The site on this DUF2288 domain-containing protein posed a mixed chemical problem. Arginines and acidic side chains projected from its helices, close to aromatic and aliphatic surface that ran across neighboring strands and loops. An antibody had to cover the greasy parts without leaving charges or backbone groups stripped of water and unpaired.

The target sequence was: MNDTAAELRARLNAETGPISWPELERHFARGVVVHVAPELDLVEVAARMVEDDRDSISAWMDAGQLGPATDAQARDWQTRRPDFWAVVAAPWVVIQEKSAG

The starting antibody Fv was: VH: QVQLVESGGGVVRPGRSLRLSCAASGFTFSDYRMNWVRQAPGKGLEWVAYILPSEGFKYYRDSVKGRFTISRDDSKNTLYLQMNSLRTEDTAVYYCARVPNYFAADPGSEWGMDVWGLGTTVTVSS VL: DIVMTQSPLSLSVTPGEPASISCRSSQSLLDLNGYNLLDWYLQKPGHSPQLLIYLASRRASGVPDRFSGSGSGTEYTLKISRVEAEDVGVYYCMQDFDIPFTFGQGTKLEIK

Predicted complex (target, then binder):
């Protein structure tokens, strides 16, 4: 995989798509869902995960902006049924809740 | 050494209850998702229930929903299966089995039921 | 529920010869992330099941390299290149793509 940084981000952006909670729950039950806070760029986070940028990933995790989906989050999602953007940074399904509207 | 040991099986009449325990040792229990899998005499394997590292999400096969409750106590490294309203078709050896949590930054974990207990036998008969 | 169908259900093999077991699922097990969510287990007589293969093709720790898994989508195969006496038991495929998780019926492997 020898994409330039720009090519990788373009590919991930093109691969980003919607997912609903019923479909997402299957992945959550397997432990592969990673949530991204609304203030971060989903595609940039996924790109840094593919690039194995441990400094950025650790900083975001320490700030609570990135992490494994928690049971509390999943209970909230099960109740509210929001829509999500999702992109794969294998093996992870990286998600961000869509803005209202 | 990594080990899972089930207990609590026995012989009971239909309609009665049993509580199975699965004692874990040799690994960080809270890092694992846990299953109960059963096997009726002379039959194949049948998944029964699944619980995530916290008690927030529990999943069951349809035939046991409302009768069985999976739970865990991470402070005691123990998985439980409360079995109420037992039926003759629940007769089986019950195994507990662990599945690694996949979100570590360490992809070396095996992504299946990599350790099983020895099983505990439940017999439901009149 | 995803139905897992194994064939053959019984297999008798001369030691040193190859063996092959099929598993078919009623729907694709190919996940978003490109992995096929299919495991293989062996239950030796009198023992608990043990993991052989996960993610369709990856060998679990301690599993000899004569075992290999392949397949994608709805069709999967476990192969043993040279069967040994210790390989006797019942082989199960299992999907963990969707709840309820389901096993195939099992394939009993015996030595001739």
């Amino acid at each position: 995989m020898n994409d330039t940084a720009a090519e990788l981000r373009a590919r991930l952006n093109a691969e980003t798509g919607p997912i609903s909670w019923p479909e997402l729950e299957r992945h959550f039950a397997r432990g592969v869902v990673v949530h991204v806070a609304p203030e971060l760029d989903l595609v940039e986070v996924a790109a840094r995960m593919v690039e194995d940028d441990r400094d950025s990933i650790s900083a975001w995790m320490d700030a609570g902006q990135l992490g494994p989906a928690t049971d509390a989050q999943a209970r909230d999602w099960q109740t509210r049924r929001p829509d999500f953007w999702a992109v794969v940074a294998a093996p992870w399904v990286v998600i961000q809740e869509k803005s209202a509207g | 050494q990594v080990q899972l040991v089930e207990s609590g099986g026995g012989v009971v009449r239909p309609g009665r209850s049993l509580r199975l325990s699965c004692a874990a040792s040799g690994f960080t229990f809270s890092d694992y998702r846990m299953n109960w899998v059963r096997q009726a005499p002379g039959k194949g394997l049948e998944w029964v229930a699944y619980i995530l590292p916290s008690e927030g999400f529990k999943y069951y096969r349809d035939s046991v929903k409302g009768r069985f409750t999976i739970s865990r106590d991470d402070s005691k490294n123990t998985l439980y299966l409360q079995m109420n309203s037992l039926r003759t078709e629940d007769t089986a050896v019950y195994y507990c089995a662990r599945v690694p949590n996949y979100f570590a930054a360490d992809p070396g974990s095996e992504w299946g039921m990599d350790v099983w207990g020895l099983g505990t036998t439940v017999t439901v008969s009149s | 529920d995803i139905v897992m169908t194994q064939s053959p259900l019984s297999l008798s093999v001369t030691p040193g010869e190859p063996a092959s077991i099929s598993c078919r699922s009623s729907q694709s097990l190919l996940d978003l992330n490109g992995y096929n969510l299919l495991d293989w287990y062996l239950q030796k007589p009198g023992h608990s099941p043990q993991l052989l293969i996960y993610l369709a093709s990856r060998r679990a720790s301690g599993v000899p390299d004569r075992f290999s898994g392949s397949g994608s989508g709805t069709e999967y195969t476990l192969k043993i290149s040279r069967v040994e006496a210790e390989d006797v038991g019942v082989y199960y495929c299992m999907q963990d793509f969707d709840i309820p998780f389901t096993f195939g019926q099992g394939t009993k492997l015996e030595i001739k």

All structures and changes in binding described here were predicted by a computational model, and none was measured. Antibody residues carry H: or L: for the heavy or light chain, numbered sequentially along each, and target residues have no prefix.

In the starting model, H:F57 of CDR-H2 lay among W21, F28, D71, A74 and R75. CDR-H3 placed H:Y102 and H:F103 against W92, while the light chain reached R26, R30 and P91.

## Mutant 1

H:F57R, H:V99I and H:A105P together were computed to be unfavorable. Only H:F57 had made steady target contact, and the mutant could not be placed reliably. Arginine probably made a poor substitute for a ring lying against W21 and F28, particularly with the positive R75 nearby.

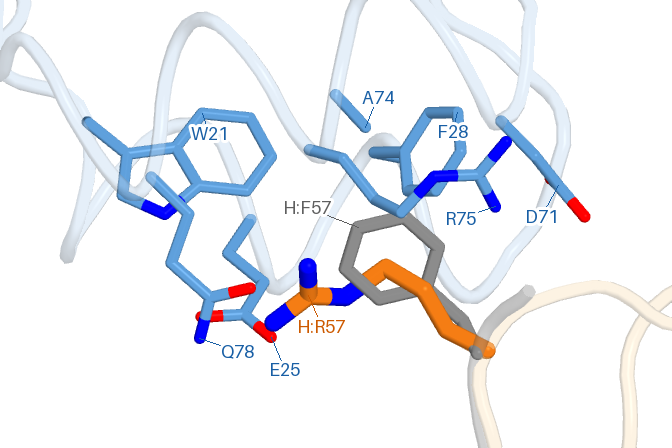
H:F57R is overlaid on the earlier pose, with the old side chain gray, the new one orange, and target residues including W21, F28 and R75 blue. The close-ups each come from a single predicted structure, whose polar contacts are dashed; the text counts only contacts that most of the models share.

## Mutant 2

With H:F57E and L:L37M, the modelled interface deteriorated. L:L37 had rested against R30, but the new contacts were uncertain. Although glutamate might have paired with R75, burying a carboxylate beside F28 plausibly cost more than it returned.

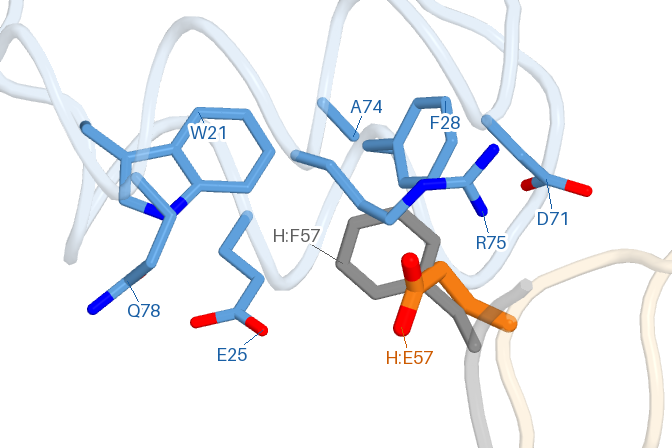
H:F57E is shown with target residues including F28, D71 and R75.

## Mutant 3

Combining H:R33Y, H:A104M and L:N33Y was computed to be unfavorable. H:R33 and L:N33 had hydrogen-bonded to the backbone of A29 and P91, respectively, while H:A104 only grazed W92. No dependable arrangement emerged, though rigid tyrosines could well have disrupted those bonds.

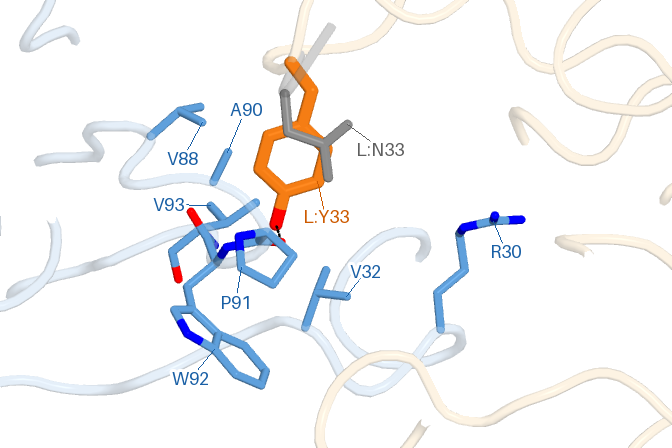
L:N33Y appears with the target around R30, P91 and V93.

## Mutant 4

L:N33Q and L:Y35R made the modelled interface deteriorate. Both original CDR-L1 residues had lain against P91, and the mutant's position was unresolved. The longer amide may have overshot its backbone partner, while arginine gave up the aromatic face that suits a proline ring.

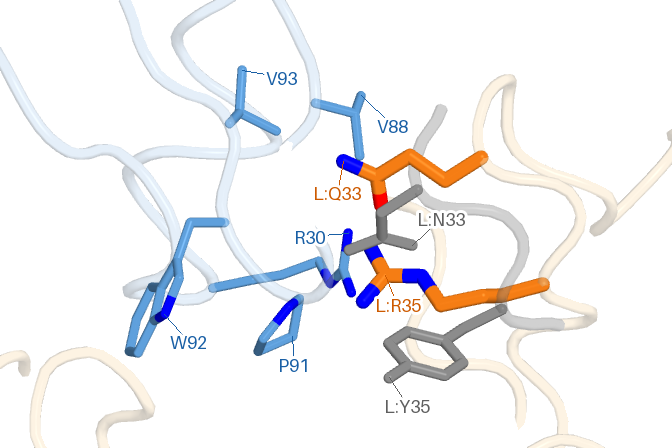
L:N33Q and L:Y35R are shown with target residues including P91 and W92.

## Mutant 5

The set H:F57N, H:Y59K and L:N33F was computed to be unfavorable. It removed the ring beside F28, the hydroxyl bonded to E25 and the amide bonded to P91. With no trustworthy model of the complex, I could not tell whether lysine found E25.

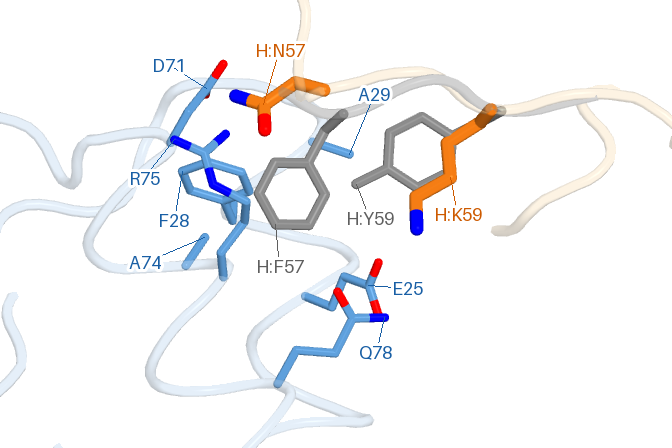
H:F57N and H:Y59K are overlaid on the earlier pose near target E25, F28 and R75.

## Mutant 6

With H:G56Y and H:Y102I, the modelled interface improved, and this became the best design so far. H:Y56 lay against R75, replacing the glycine's backbone hydrogen bond to D71, and H:S54 now touched D71. H:I102 kept the contact with W92 but not V32, and L:F97 gained a backbone hydrogen bond to R26.

An aromatic face suits arginine's flat guanidinium group, and a compact aliphatic side chain may have fitted more easily beside W92. Either mutation could have supplied the gain.

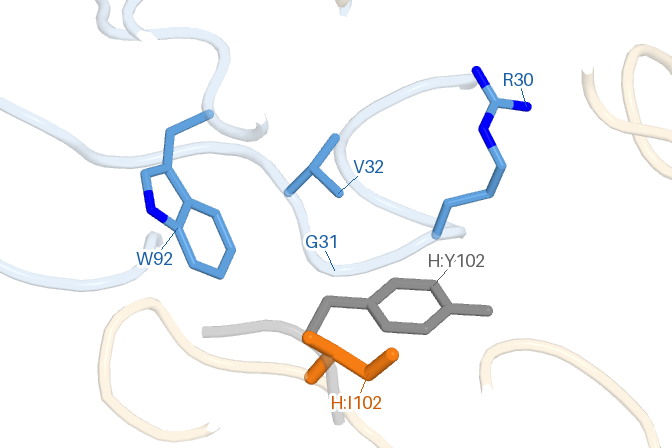
H:Y102I is shown with target R30, G31, V32 and W92.

## Mutant 7

Adding H:V99I, H:D106G and H:S109D was computed to be favorable, and all three were carried forward. None of these CDR-H3 positions touched the target steadily, before or after. However, H:I102 gained a main-chain hydrogen bond to the backbone of R30, while H:R33 lost its bond to that backbone. The effect was presumably indirect, through the shape of the loop.

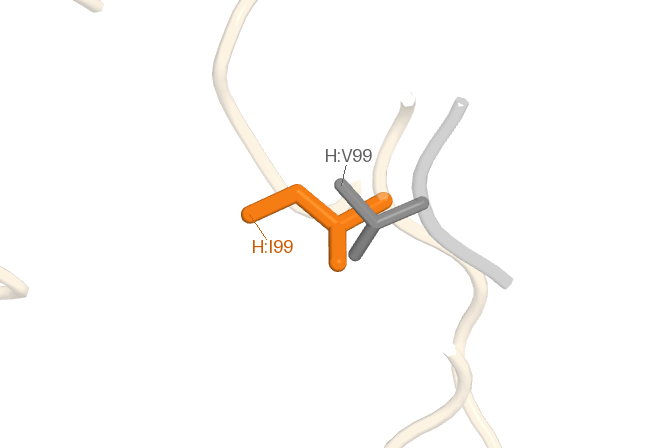
H:V99I is shown with no target residue close enough to draw.

## Mutant 8

After L:N33Y and L:F97W, the modelled interface deteriorated sharply. L:N33 had bonded to the P91 backbone, and L:F97 had both lain against R26 and hydrogen-bonded to it. Both replacements were larger, so crowding was possible, but the complex was too uncertain to show it.

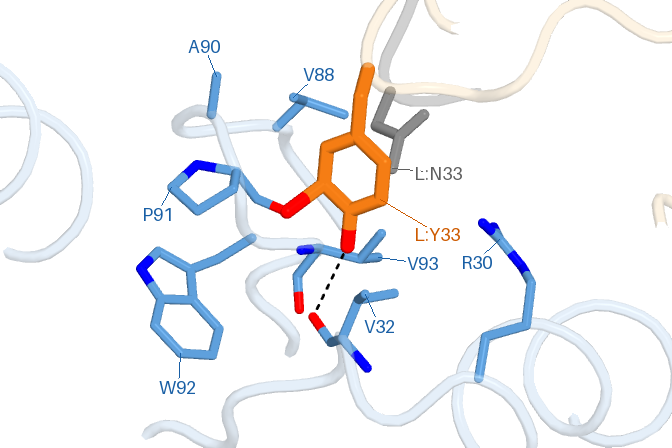
L:N33Y is drawn near target residues including V88, A90 and P91.

## Mutant 9

H:P53H with H:F103Y was computed to be unfavorable. Histidine, like proline, only brushed D71. H:Y103 kept P68 and W92 but lost V34 and the main-chain bond to G31. Nearby, H:I102 let go of V32 and the R30 backbone, and H:P107 left W92. Accommodating a hydroxyl in this nonpolar patch may have displaced the loop.

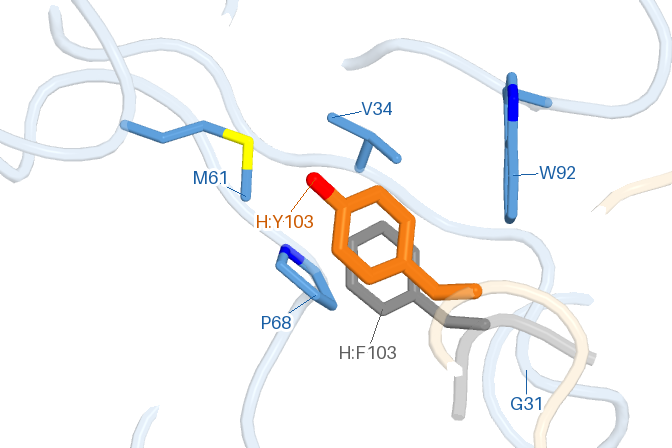
H:F103Y is shown with target G31, V34, M61, P68 and W92.

## Mutant 10

The reversions H:Y56G and H:I102Y were computed to be strongly unfavorable. Glycine recovered its bond to D71 at the expense of the R75 contact. H:Y102 held W92 but lost V32 and the R30 backbone bond, while H:F103 lost its bond to G31 and H:P107 left P91 and W92. This suggested that the tyrosine hindered close seating of CDR-H3, although the two positions had again changed together.

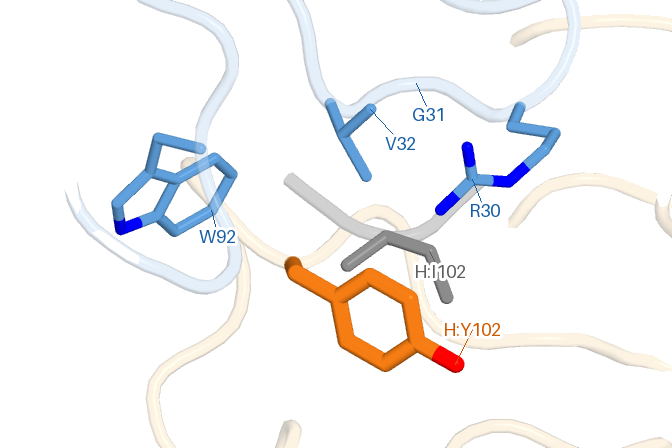
H:I102Y appears beside target R30, G31, V32 and W92.

## Mutant 11

The modelled interface deteriorated with H:F103W and L:N33A. Tryptophan reached further, to M61 and G67, but the main-chain bonds to G31 and R30 disappeared, as did the H:P107 contacts. Alanine touched A90 and P91 without hydrogen bonding. Wider nonpolar coverage apparently did not compensate for the lost backbone pairing.

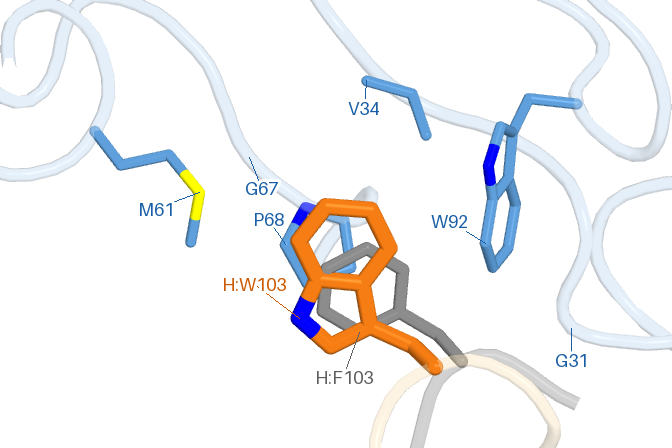
H:F103W is shown with target residues including G31, M61, G67 and W92.

## Mutant 12

Pairing H:Y56G with H:F57R caused a large deterioration in the modelled interface. Both rings that had met R75 were gone, including the one covering F28 and A74. The mutant had no reliable placement, but a positive charge facing R75 was a likely liability.

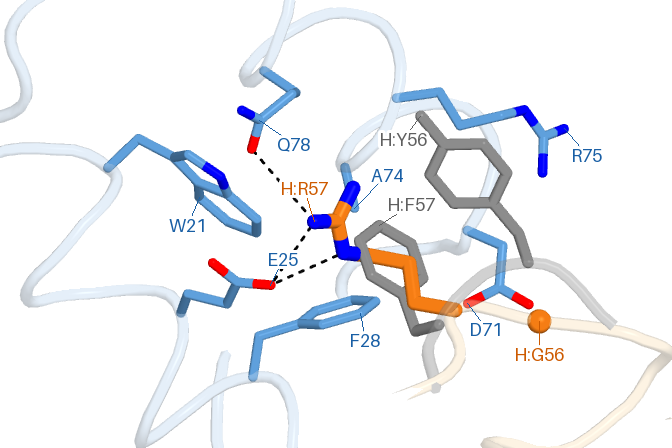
H:F57R and H:Y56G are drawn with target residues including F28, A74 and R75.

## Mutant 13

H:Y59F, L:Y35N and L:F97V were computed to be highly unfavorable together. They deleted the hydroxyl that bonded to E25 and the rings that covered P91 and R26. The new geometry remained undetermined, so the separate costs of these losses were unclear.

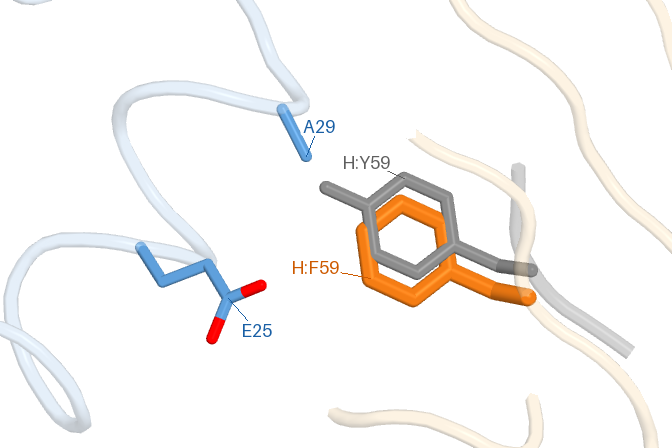
H:Y59F is shown with target E25 and A29.

## Mutant 14

With H:R33Y and H:F103D, the modelled interface deteriorated severely. H:R33 had bonded to the A29 backbone and leaned on R30, while H:F103 had sat among V34, P68 and W92. New contacts could not be assigned, but aspartate would probably pay heavily to shed its water in that hydrophobic patch.

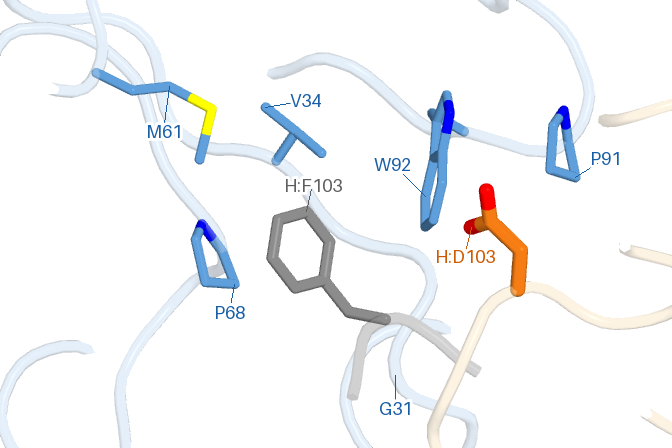
H:F103D is overlaid on the earlier pose near target V34, P68 and W92.

## Mutant 15

H:G108D and L:N33T improved the modelled interface, and both joined the best design so far. H:D108, like the glycine, made no steady contact. Threonine gave up the P91 backbone bond and only skimmed R30, V88, A90, P91 and V93, while H:P107 also lost P91. The contacts did not explain the gain, though they showed that the asparagine's bond was dispensable here.

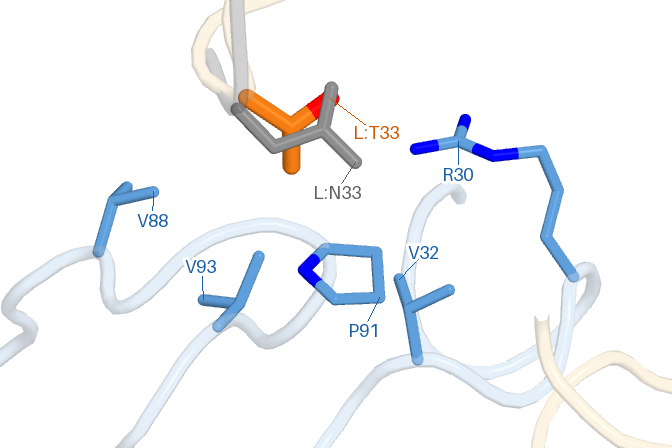
L:N33T is shown with target R30, V32, V88, P91 and V93.

## Mutant 16

The combination of H:I102Y, H:G112A and L:T33N was computed to be strongly unfavorable. Tyrosine spread over G31, V32, P91 and W92 but lost the bond to the R30 backbone, which H:R33 took up, and H:P107 left W92. L:N33 regained its P91 bond, and H:A112 made no steady contact. Again, a larger side chain seemed to come at the expense of close loop seating.

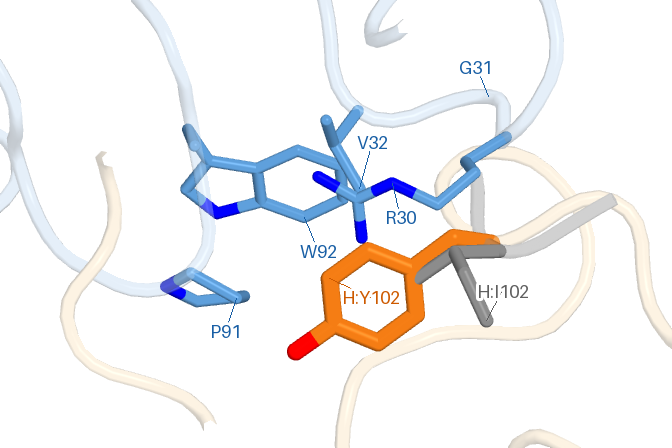
H:I102Y is drawn with target R30, G31, V32, P91 and W92.

## Mutant 17

On introducing H:L52F and L:F97E, the modelled interface deteriorated greatly. Phenylalanine met F28 and A29 as leucine had, and glutamate traded the earlier R26 contacts for a salt bridge. Elsewhere, H:Y59 shifted its packing from E25 to A29 and H:W111 reached V32, but CDR-H3 lost its main-chain bonds to R30 and G31. The new ion pair apparently could not offset that rearrangement.

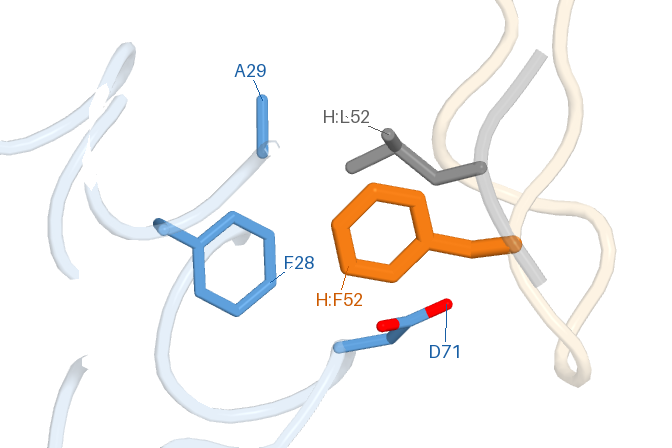
H:L52F is shown with target F28, A29 and D71.

## Mutant 18

L:F97Q with L:D98E was computed to be unfavorable. Both original CDR-L3 residues had pressed against R26, whereas their replacements hardly reached it, and the backbone hydrogen bond was lost. H:F57 gained contact with W21, but the flexible polar side chains probably covered R26 too poorly.

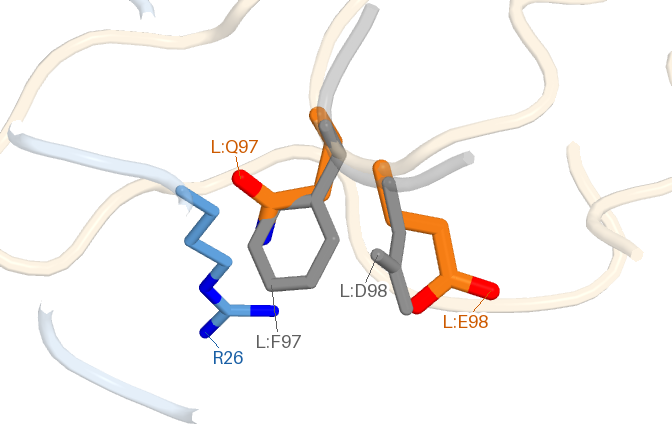
L:F97Q and L:D98E are shown with target R26.

## What the predictions favored

The best design overall was mutant 15, whose confidently modelled interface was greatly improved over the start. It carried H:G56Y, H:V99I, H:Y102I, H:D106G, H:G108D, H:S109D and L:N33T.

Its sequence was: VH: QVQLVESGGGVVRPGRSLRLSCAASGFTFSDYRMNWVRQAPGKGLEWVAYILPSEYFKYYRDSVKGRFTISRDDSKNTLYLQMNSLRTEDTAVYYCARIPNIFAAGPDDEWGMDVWGLGTTVTVSS VL: DIVMTQSPLSLSVTPGEPASISCRSSQSLLDLTGYNLLDWYLQKPGHSPQLLIYLASRRASGVPDRFSGSGSGTEYTLKISRVEAEDVGVYYCMQDFDIPFTFGQGTKLEIK

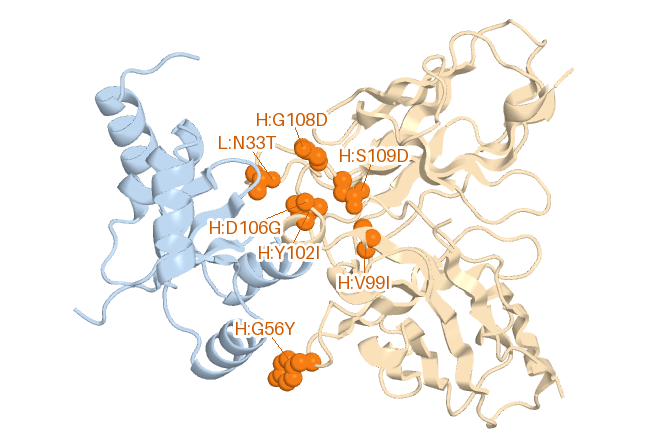
The whole final complex is shown with the target pale blue, the binder pale orange, and side chains that differ from the start as orange spheres.

Because every mutant combined mutations, preferences at single positions remained inferences. The clearest was for a CDR-H3 that paired its backbone with R30 and G31, using compact, hydrophobic H:I102 against V32 and W92 and a plain phenyl ring, H:F103, against P68 and W92. Changes at loop positions without steady contacts also accompanied gains.

On the helices, the predictions favored aromatic H:Y56 and H:F57 around R75, leucine at H:52 beside F28 and A29, and the H:Y59 hydroxyl for E25. They retained rings at L:Y35 and L:F97 against P91 and R26, H:R33 alongside R30, and acidic L:D31 pairing with R26 and R30, with a small threonine at L:33.

The changes to avoid, by these predictions, were charged or polar replacements for the contacting rings, and extra bulk at H:52, H:102, H:103 or L:33. Neither wider contact nor a new salt bridge was favored when it came with the loss of CDR-H3's backbone pairing.